# Fitting a two-helix minibinder to an Aha1-like domain

A surface that mixes aromatic rings with polar groups poses two chemical problems at once. A binder has to cover the rings with side chains of a suitable shape, while offering hydrogen bonds to the polar atoms it shields from water. The target here, an Activator of Hsp90 ATPase homologue 1/2-like C-terminal domain-containing protein from Bacteroidota, presented just such a surface.

Target sequence: MNKNLKVTDQIEINSSIDKVWFALTDKEMIRQYFYGTEVNTDWKKGSPITFTGTWQGTSYEDKGFILETQKEKMIRHSYWSSFWGTAYDPDDTSTITYDLKKSDGQTVVTITQEGFKDEQSRDHSIGSWNGILNNLKTLVEK

The starting design had 63 residues, with two helices joined by a loop.

Starting binder: STEEEREEIKKIIYEITDIIWKRMEELFQKAFRGESDGPDGEDGALLAFLIILYMHLFRLVAQ

Predicted starting complex, target first:
Amino acid sequence: MNKNLKVTDQIEINSSIDKVWFALTDKEMIRQYFYGTEVNTDWKKGSPITFTGTWQGTSYEDKGFILETQKEKMIRHSYWSSFWGTAYDPDDTSTITYDLKKSDGQTVVTITQEGFKDEQSRDHSIGSWNGILNNLKTLVEK
Amino acid sequence: STEEEREEIKKIIYEITDIIWKRMEELFQKAFRGESDGPDGEDGALLAFLIILYMHLFRLVAQ
């Protein structure tokens, strides 16, 4: 992965940090704002994390490991996407970090993804993260 | 030359994968808004097709 390729995006959510943390870690909430994706993990450092989706017999699986988790503060995990057209290599992955901060009665969520195979993959992630963050905000503020 | 042809084909493939990705994102957002006919409907069939095509094309460029 090219570690010089990065995405960072953030959003302010008018909700408490515990509610935003629940939305980031709850399987059913994730399915709603993360394009129907099913997440499977226990969120503990060292544990695997998988992301799956299925449409009419077509499926994908993205995966990695939890690198760090601090309740209501941050999650960091490695990431490989089946959409990249590469073979999975656990030593050659992207890194995704979610940071939560309290600000003036709101919660600020910052996402950073580092390491992409090429510029198009990074650019596609920019659009996807923006959509996901807006969906998260809509769902949590509902 | 053959190398020039290969680079032009690669550029075309990237243009196609970009269009497909944007269409997939539109379908995902449509589903989030509750406007989709669901995973077993026409939107789901189109999404399944686009995912297969995207992955196939992207594997060609990744080589």

Every structure was predicted, and each verdict on binding came from computation on those models, with nothing measured. At each step, a script made one or two mutations in the parent sequence, the best design up to that point, and the variant was compared with that parent. Mutations always refer to the binder.

## The aromatic patch and the connecting loop

The first step, F28V, changed a helix 1 phenylalanine that lay against the target's Y35 and W55. The result was a predicted loss. Valine kept in touch with Y35 alone, and its short, branched side chain probably filled too little of the space beside these rings.

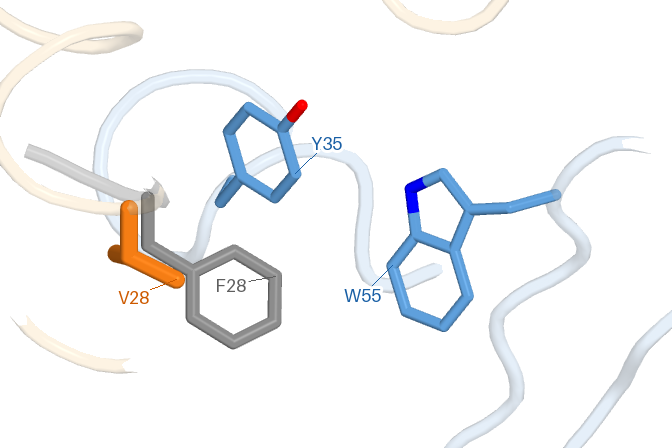
F28V beside target Y35 and W55, with the old side chain in gray, the new one in orange and the target's residues in blue. Dashes in these pictures mark polar contacts in a single prediction; the text follows the consensus of the predictions, so the two can differ.

Step 2 combined P39N in the loop with I52R in helix 2. The proline's backbone had hydrogen-bonded to target Q56, and the isoleucine had rested on target T58. The pair brought a predicted gain and became the parent sequence. N39 kept the backbone bond, added hydrogen bonds to the backbone of T54 and Q56, and leaned on W55. R52 hydrogen-bonded to T58 while still resting on it, and the binder's Q29 gained contacts with target Y35 and N135. Both new residues can donate hydrogen bonds that the old ones could not, which plausibly helped, though their contributions could not be separated.

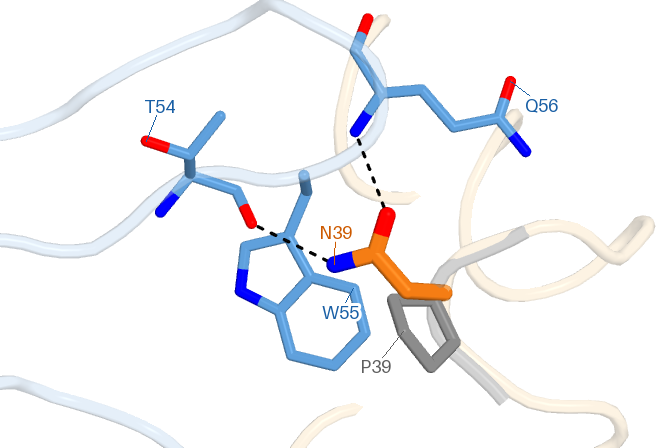
P39N with target T54, W55 and Q56.

## Where the helices met H124 and F83

Step 3, D18N, took the charge off a helix 1 residue that hydrogen-bonded to target H124. Predicted binding stayed level, and the parent was retained. Asparagine bonded to both H124 and Q120, suggesting that a neutral polar group of similar size could do the aspartate's job.

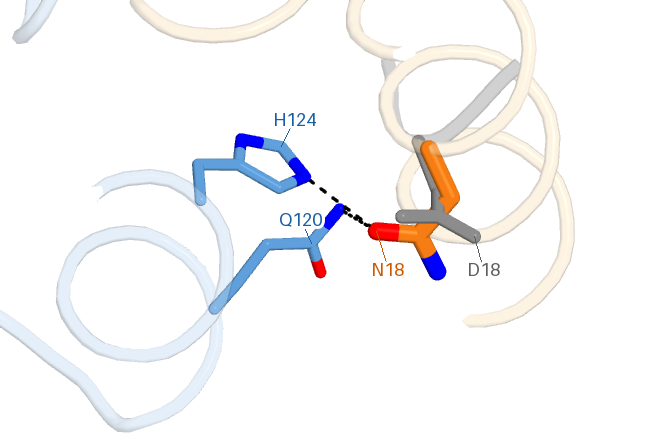
D18N with target Q120 and H124.

E25H and M55L came together in step 4. In helix 1, E25 had hydrogen-bonded to the side chain and backbone of target S128, while M55 in helix 2 had nestled against target Y60, S82 and F83. A predicted loss followed. The histidine bonded to Y35 instead of S128, and the leucine reached only F83. Either the abandoned serine or the reduced packing could have been responsible.

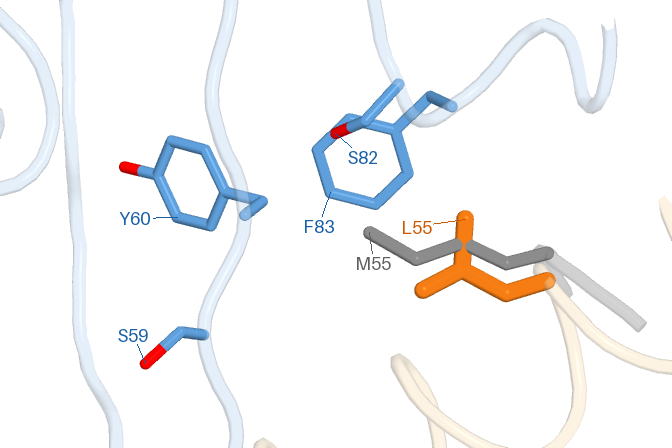
M55L near target S59, Y60, S82 and F83.

Step 5 changed that methionine alone, with M55Y offering an aromatic ring to Y60, S82 and F83. This was a predicted loss. Tyrosine contacted only S82, and the binder's W21 and M24 both came away from F83. A rigid ring probably could not follow a contour that flexible methionine fitted.

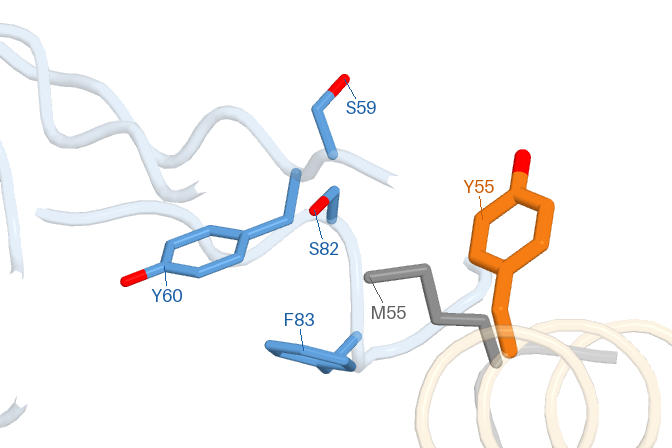
M55Y near target S59, Y60, S82 and F83.

In step 6, D18S shortened the partner of target H124, and R59A trimmed a helix 2 arginine lying against target G85. Together they gave a predicted loss. Alanine still met G85, but serine only grazed H124, and helix 1 gave up hydrogen bonds to Q120 and S128. Serine may have been too short to hold this polar stretch together, although R59A could have shared the cost.

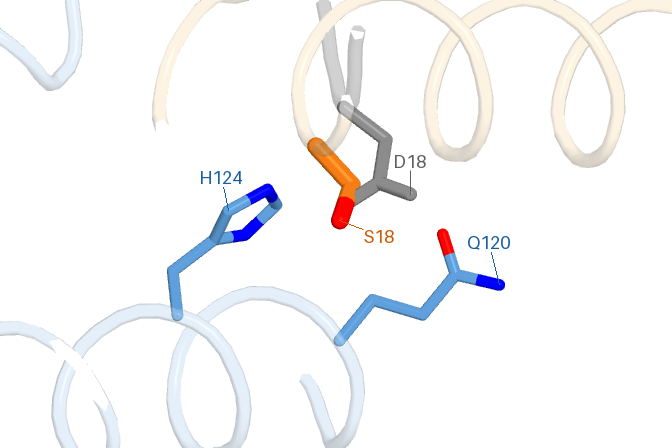
D18S with target Q120 and H124.

## Around W55 and its neighbors

Step 7 was D40Y, at a loop position whose backbone hydrogen-bonded to target Q56. The models showed a predicted loss. Tyrosine settled against W55 in place of that bond, and the binder shifted on the target. Helix 1 gained new contacts with K117 and F83 but lost hydrogen bonds to Q120 and H124. The ring's new contact seems to have come at the expense of the wider arrangement.

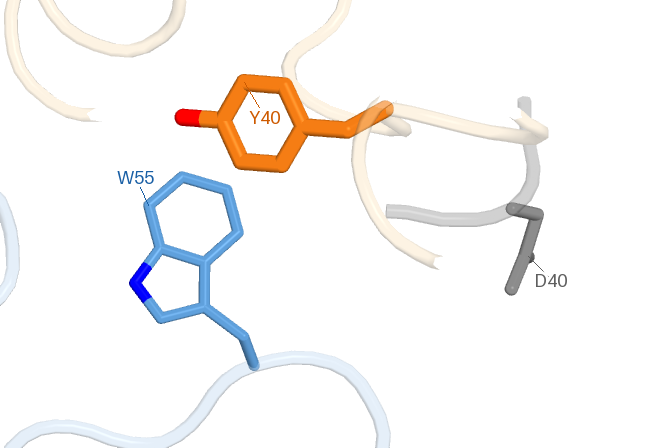
D40Y near target W55, with the old binder laid onto the new pose.

L47F, in step 8, enlarged a helix 2 leucine that sat against target W55. The variant registered a predicted loss. Phenylalanine still touched W55, but the binder's Q29 lost both its hydrogen bond and its packing with Y35. The extra bulk may have nudged the neighboring helix out of place.

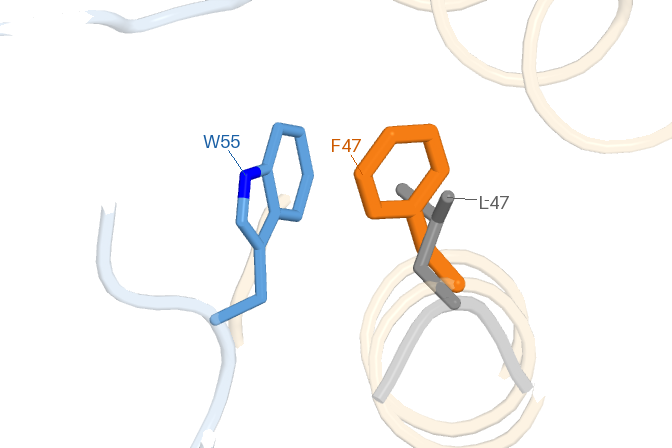
L47F against target W55.

Step 9 paired Q29V with D40H. Q29, in helix 1, had lain against target Y35 and hydrogen-bonded to it and to N135, and D40 had made its backbone bond to Q56. The outcome was a predicted loss. Valine stayed against Y35 but had no polar group to offer, and histidine merely brushed Q56. Contacts with S128 and T138 also went. The missing hydrogen bonds were a likely cause, with neither mutation singled out.

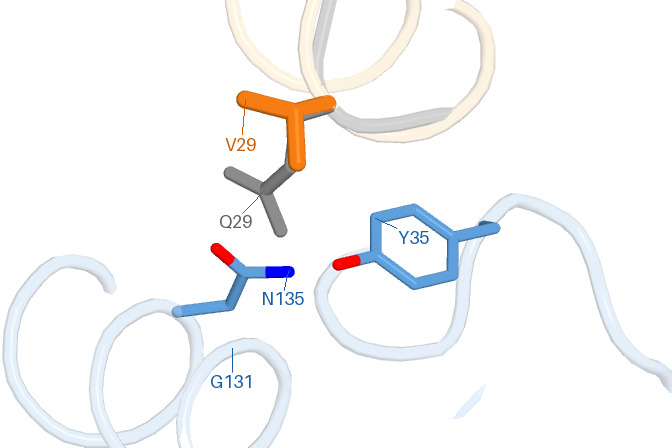
Q29V with target Y35, G131 and N135.

Step 10, M55R, put a long, charged side chain where methionine met target Y60, S82 and F83. It produced a predicted loss. Arginine hydrogen-bonded to the backbone of S59 and made none of the original contacts. Like leucine and tyrosine, it failed to span the patch, which suggested that methionine's reach, flexibility and nonpolar character mattered together.

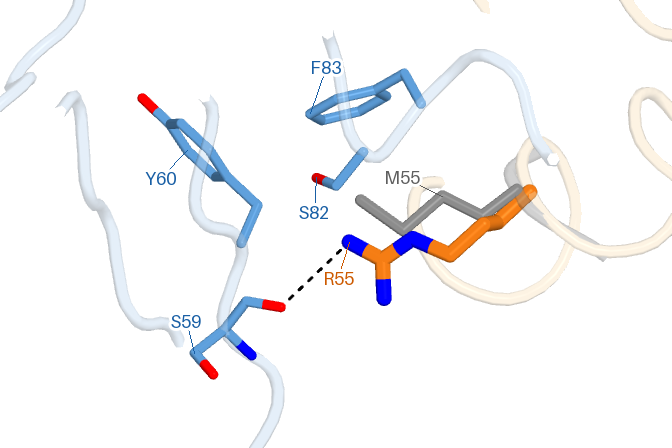
M55R near target S59, Y60, S82 and F83.

F28D and I51T made two hydrophobic positions polar in step 11. F28 had covered target Y35 and W55, and I51, in helix 2, had contacted target W55, T58 and F83. The combination came out as a predicted loss. Threonine kept the isoleucine's partners, aspartate kept only Y35, and the binder's N39 lost its bonds to the backbone of T54 and Q56. Placing polar groups among aromatic rings was probably costly, though the cost could not be assigned to either mutation.

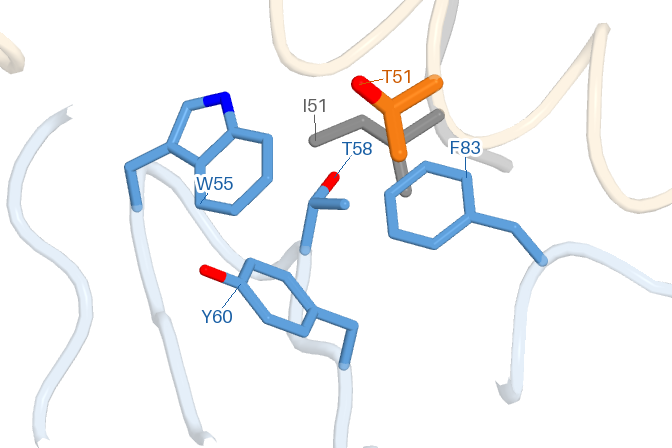
I51T with target W55, T58, Y60 and F83.

## The polar rim and the aromatic center

Step 12, Y14H, altered a helix 1 tyrosine that touched target D118 and Q120, hydrogen-bonding to D118 and, through its backbone, to Q120. Predicted binding was essentially unchanged, so the parent stayed. Histidine let go of D118 but added a side-chain bond to Q120, and other contacts along helix 1 were reshuffled. The tyrosine's link to D118 appeared to be dispensable.

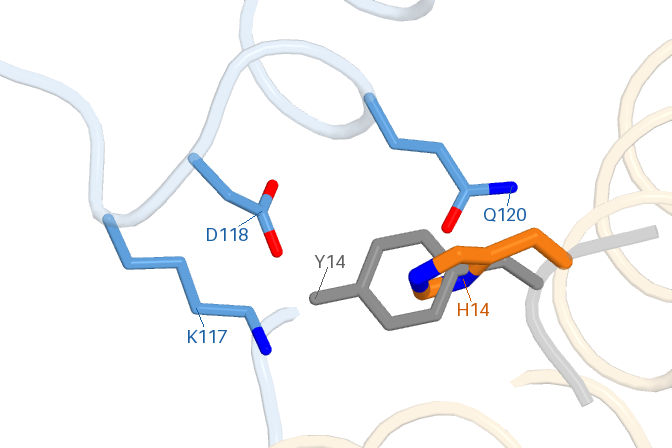
Y14H near target K117, D118 and Q120.

With F28M, step 13 returned to the phenylalanine beside target Y35 and W55. There was neither a predicted gain nor a loss, and F28 was kept. Methionine touched only Y35, just as valine had, so the list of partners did not explain their different outcomes. Hydrophobic bulk may have mattered more here than a ring or direct contact with W55.

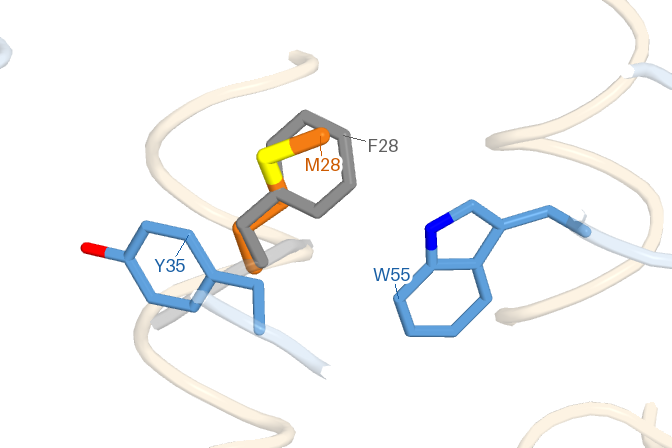
F28M beside target Y35 and W55.

Step 14 tried Y14R, replacing the tyrosine that contacted target D118 and Q120. It delivered a predicted gain and was carried forward. Arginine lay against Q120 and kept the backbone bond, but formed no salt bridge with D118. Elsewhere, the binder's D18 bonded to Q120 and its F58 reached S121, while T17, W21 and E25 each gave up a contact. Much of this had also happened with histidine, so the contacts did not clearly explain the gain. A longer-range attraction to D118 was one possibility.

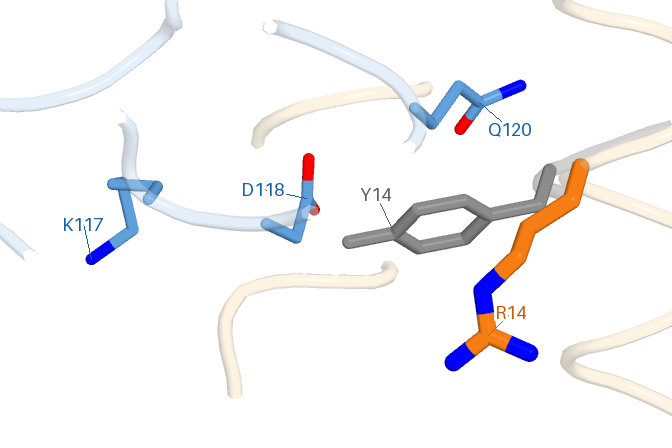
Y14R near target K117, D118 and Q120.

In step 15, L47Y replaced the leucine against target W55 with tyrosine. The predicted loss was large. The variant could not be placed reliably on the target, leaving no new contacts to interpret. Taken with L47F, this suggested a space too tight for an aromatic ring, with the hydroxyl perhaps adding crowding or an unsatisfied polar group.

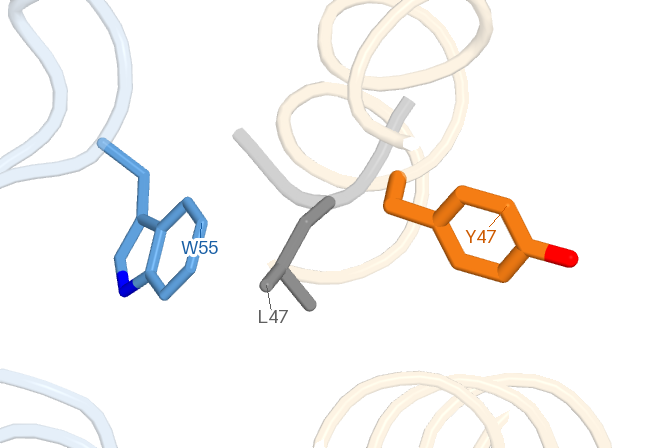
L47Y near target W55, with the variant laid onto the earlier design's pose.

Step 16, F58R, changed a helix 2 phenylalanine that rested against target W84, Q120 and S121. A predicted gain made this the new parent sequence. Arginine stayed against W84, hydrogen-bonded to its backbone and to Q120, and formed a salt bridge with D118. It probably suited this boundary because its long stem could cover nonpolar surface while its charged tip engaged polar groups that phenylalanine could not bond to.

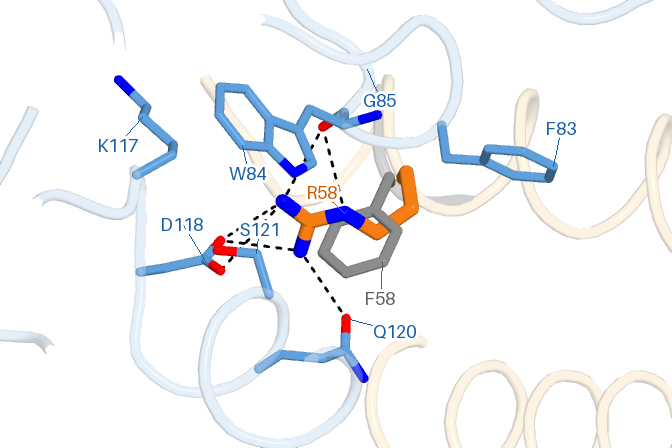
F58R among target F83, W84, G85, K117, D118, Q120 and S121.

## The contacts with F83 and Q56

Step 17 introduced M24Y and N39Y. M24, in helix 1, had leaned on target F83, while N39 had touched W55 and tied the loop to T54 and Q56. The pair caused a large predicted loss. No trustworthy model of the complex emerged, so any explanation was tentative. Tyrosine could have crowded F83, disrupted the loop's hydrogen bonds, or done both.

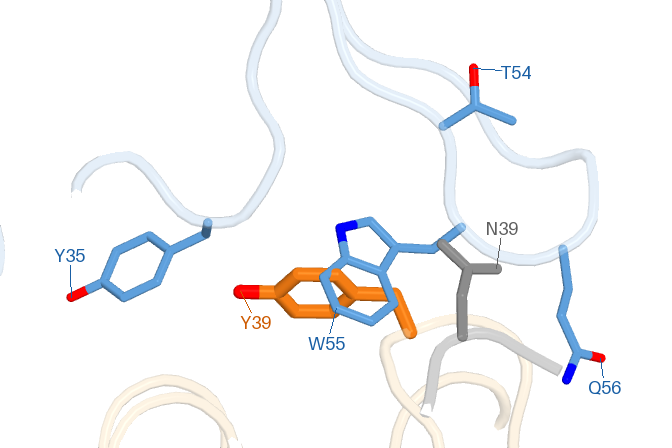
N39Y near target Y35, T54, W55 and Q56, with the variant laid onto the earlier design's pose.

G44A, in step 18, added a methyl group to a helix 2 glycine that only skimmed target W55 and Q56. The prediction held steady, and the mutation was not kept. Alanine made fuller contact with both residues, but the binder's D40 lost its backbone bond to Q56. The two effects may have canceled out.

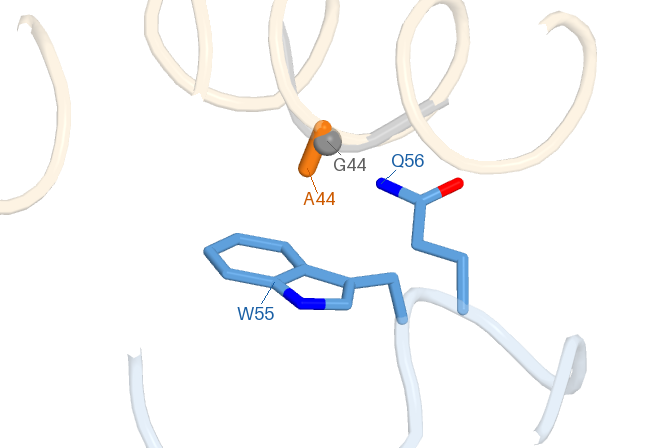
G44A beside target W55 and Q56.

Step 19, D40Q, revisited the loop residue whose backbone bonded to target Q56. It made no appreciable difference to predicted binding, and the parent stood. Glutamine preserved the bond, which had been absent in the tyrosine and histidine variants. Keeping the backbone in place seemed more important than keeping the negative charge.

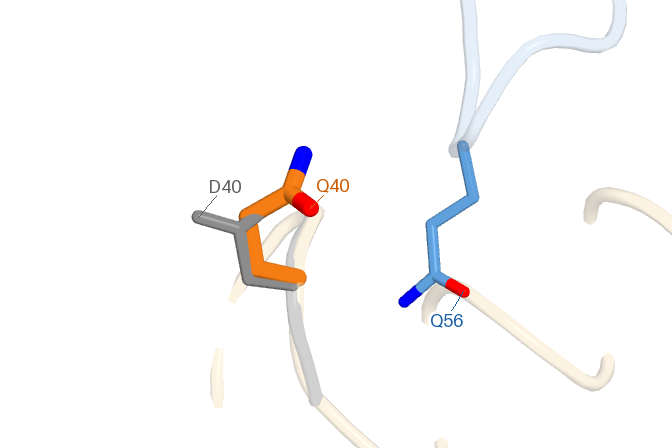
D40Q beside target Q56.

## What this target wants from a binder

The best design came from step 16 and carried Y14R, P39N, I52R and F58R. It showed a large predicted gain over the start, with a confidently modelled interface.

Final binder: STEEEREEIKKIIREITDIIWKRMEELFQKAFRGESDGNDGEDGALLAFLIRLYMHLRRLVAQ

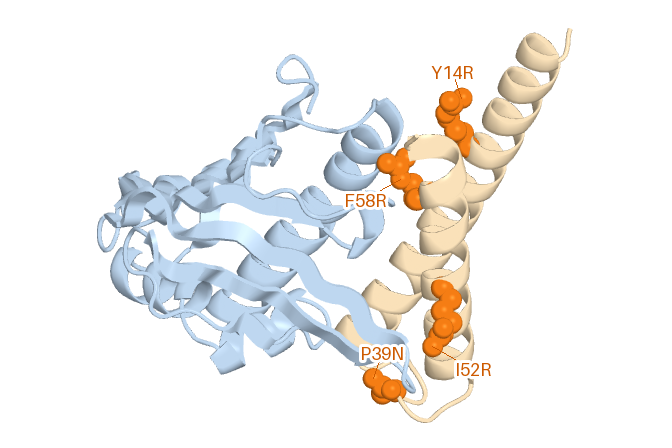
The final complex, with the target in pale blue, the binder in pale orange and the side chains that differ from the start as orange spheres.

The predictions favor a closely fitted hydrophobic center over the target's Y35, W55, Y60 and F83. On the binder, that means leucine at 47, methionine at 55 and a large nonpolar residue, phenylalanine or methionine, at 28. M24 and I51 also cover this area, though they were changed only in pairs. The binder's W21 and Y54 meet target H124, and its F32 covers the patch around Y33 and N135, but these positions were never varied.

Around that center, the predictions favor side chains that can hydrogen-bond. Arginine suits binder position 58, where it reaches target W84, D118 and Q120, and also position 14, for less clear reasons. N39 and R52 are favored as a pair along the target's T54 to T58 stretch. Aspartate or asparagine serves at binder position 18, facing H124, and aspartate or glutamine at 40, where the backbone meets Q56. E25 and Q29 are reasonable to keep for their bonds to target S128, Y35 and N135, though that evidence comes from double mutations.

The predictions argue against aromatic rings at binder positions 40, 47 and 55, a small side chain at 28, charged or polar replacements in the hydrophobic center, and tyrosines at 24 and 39 together. They favor preserving the fit over the target's rings and extending polar side chains to the partners around its edge.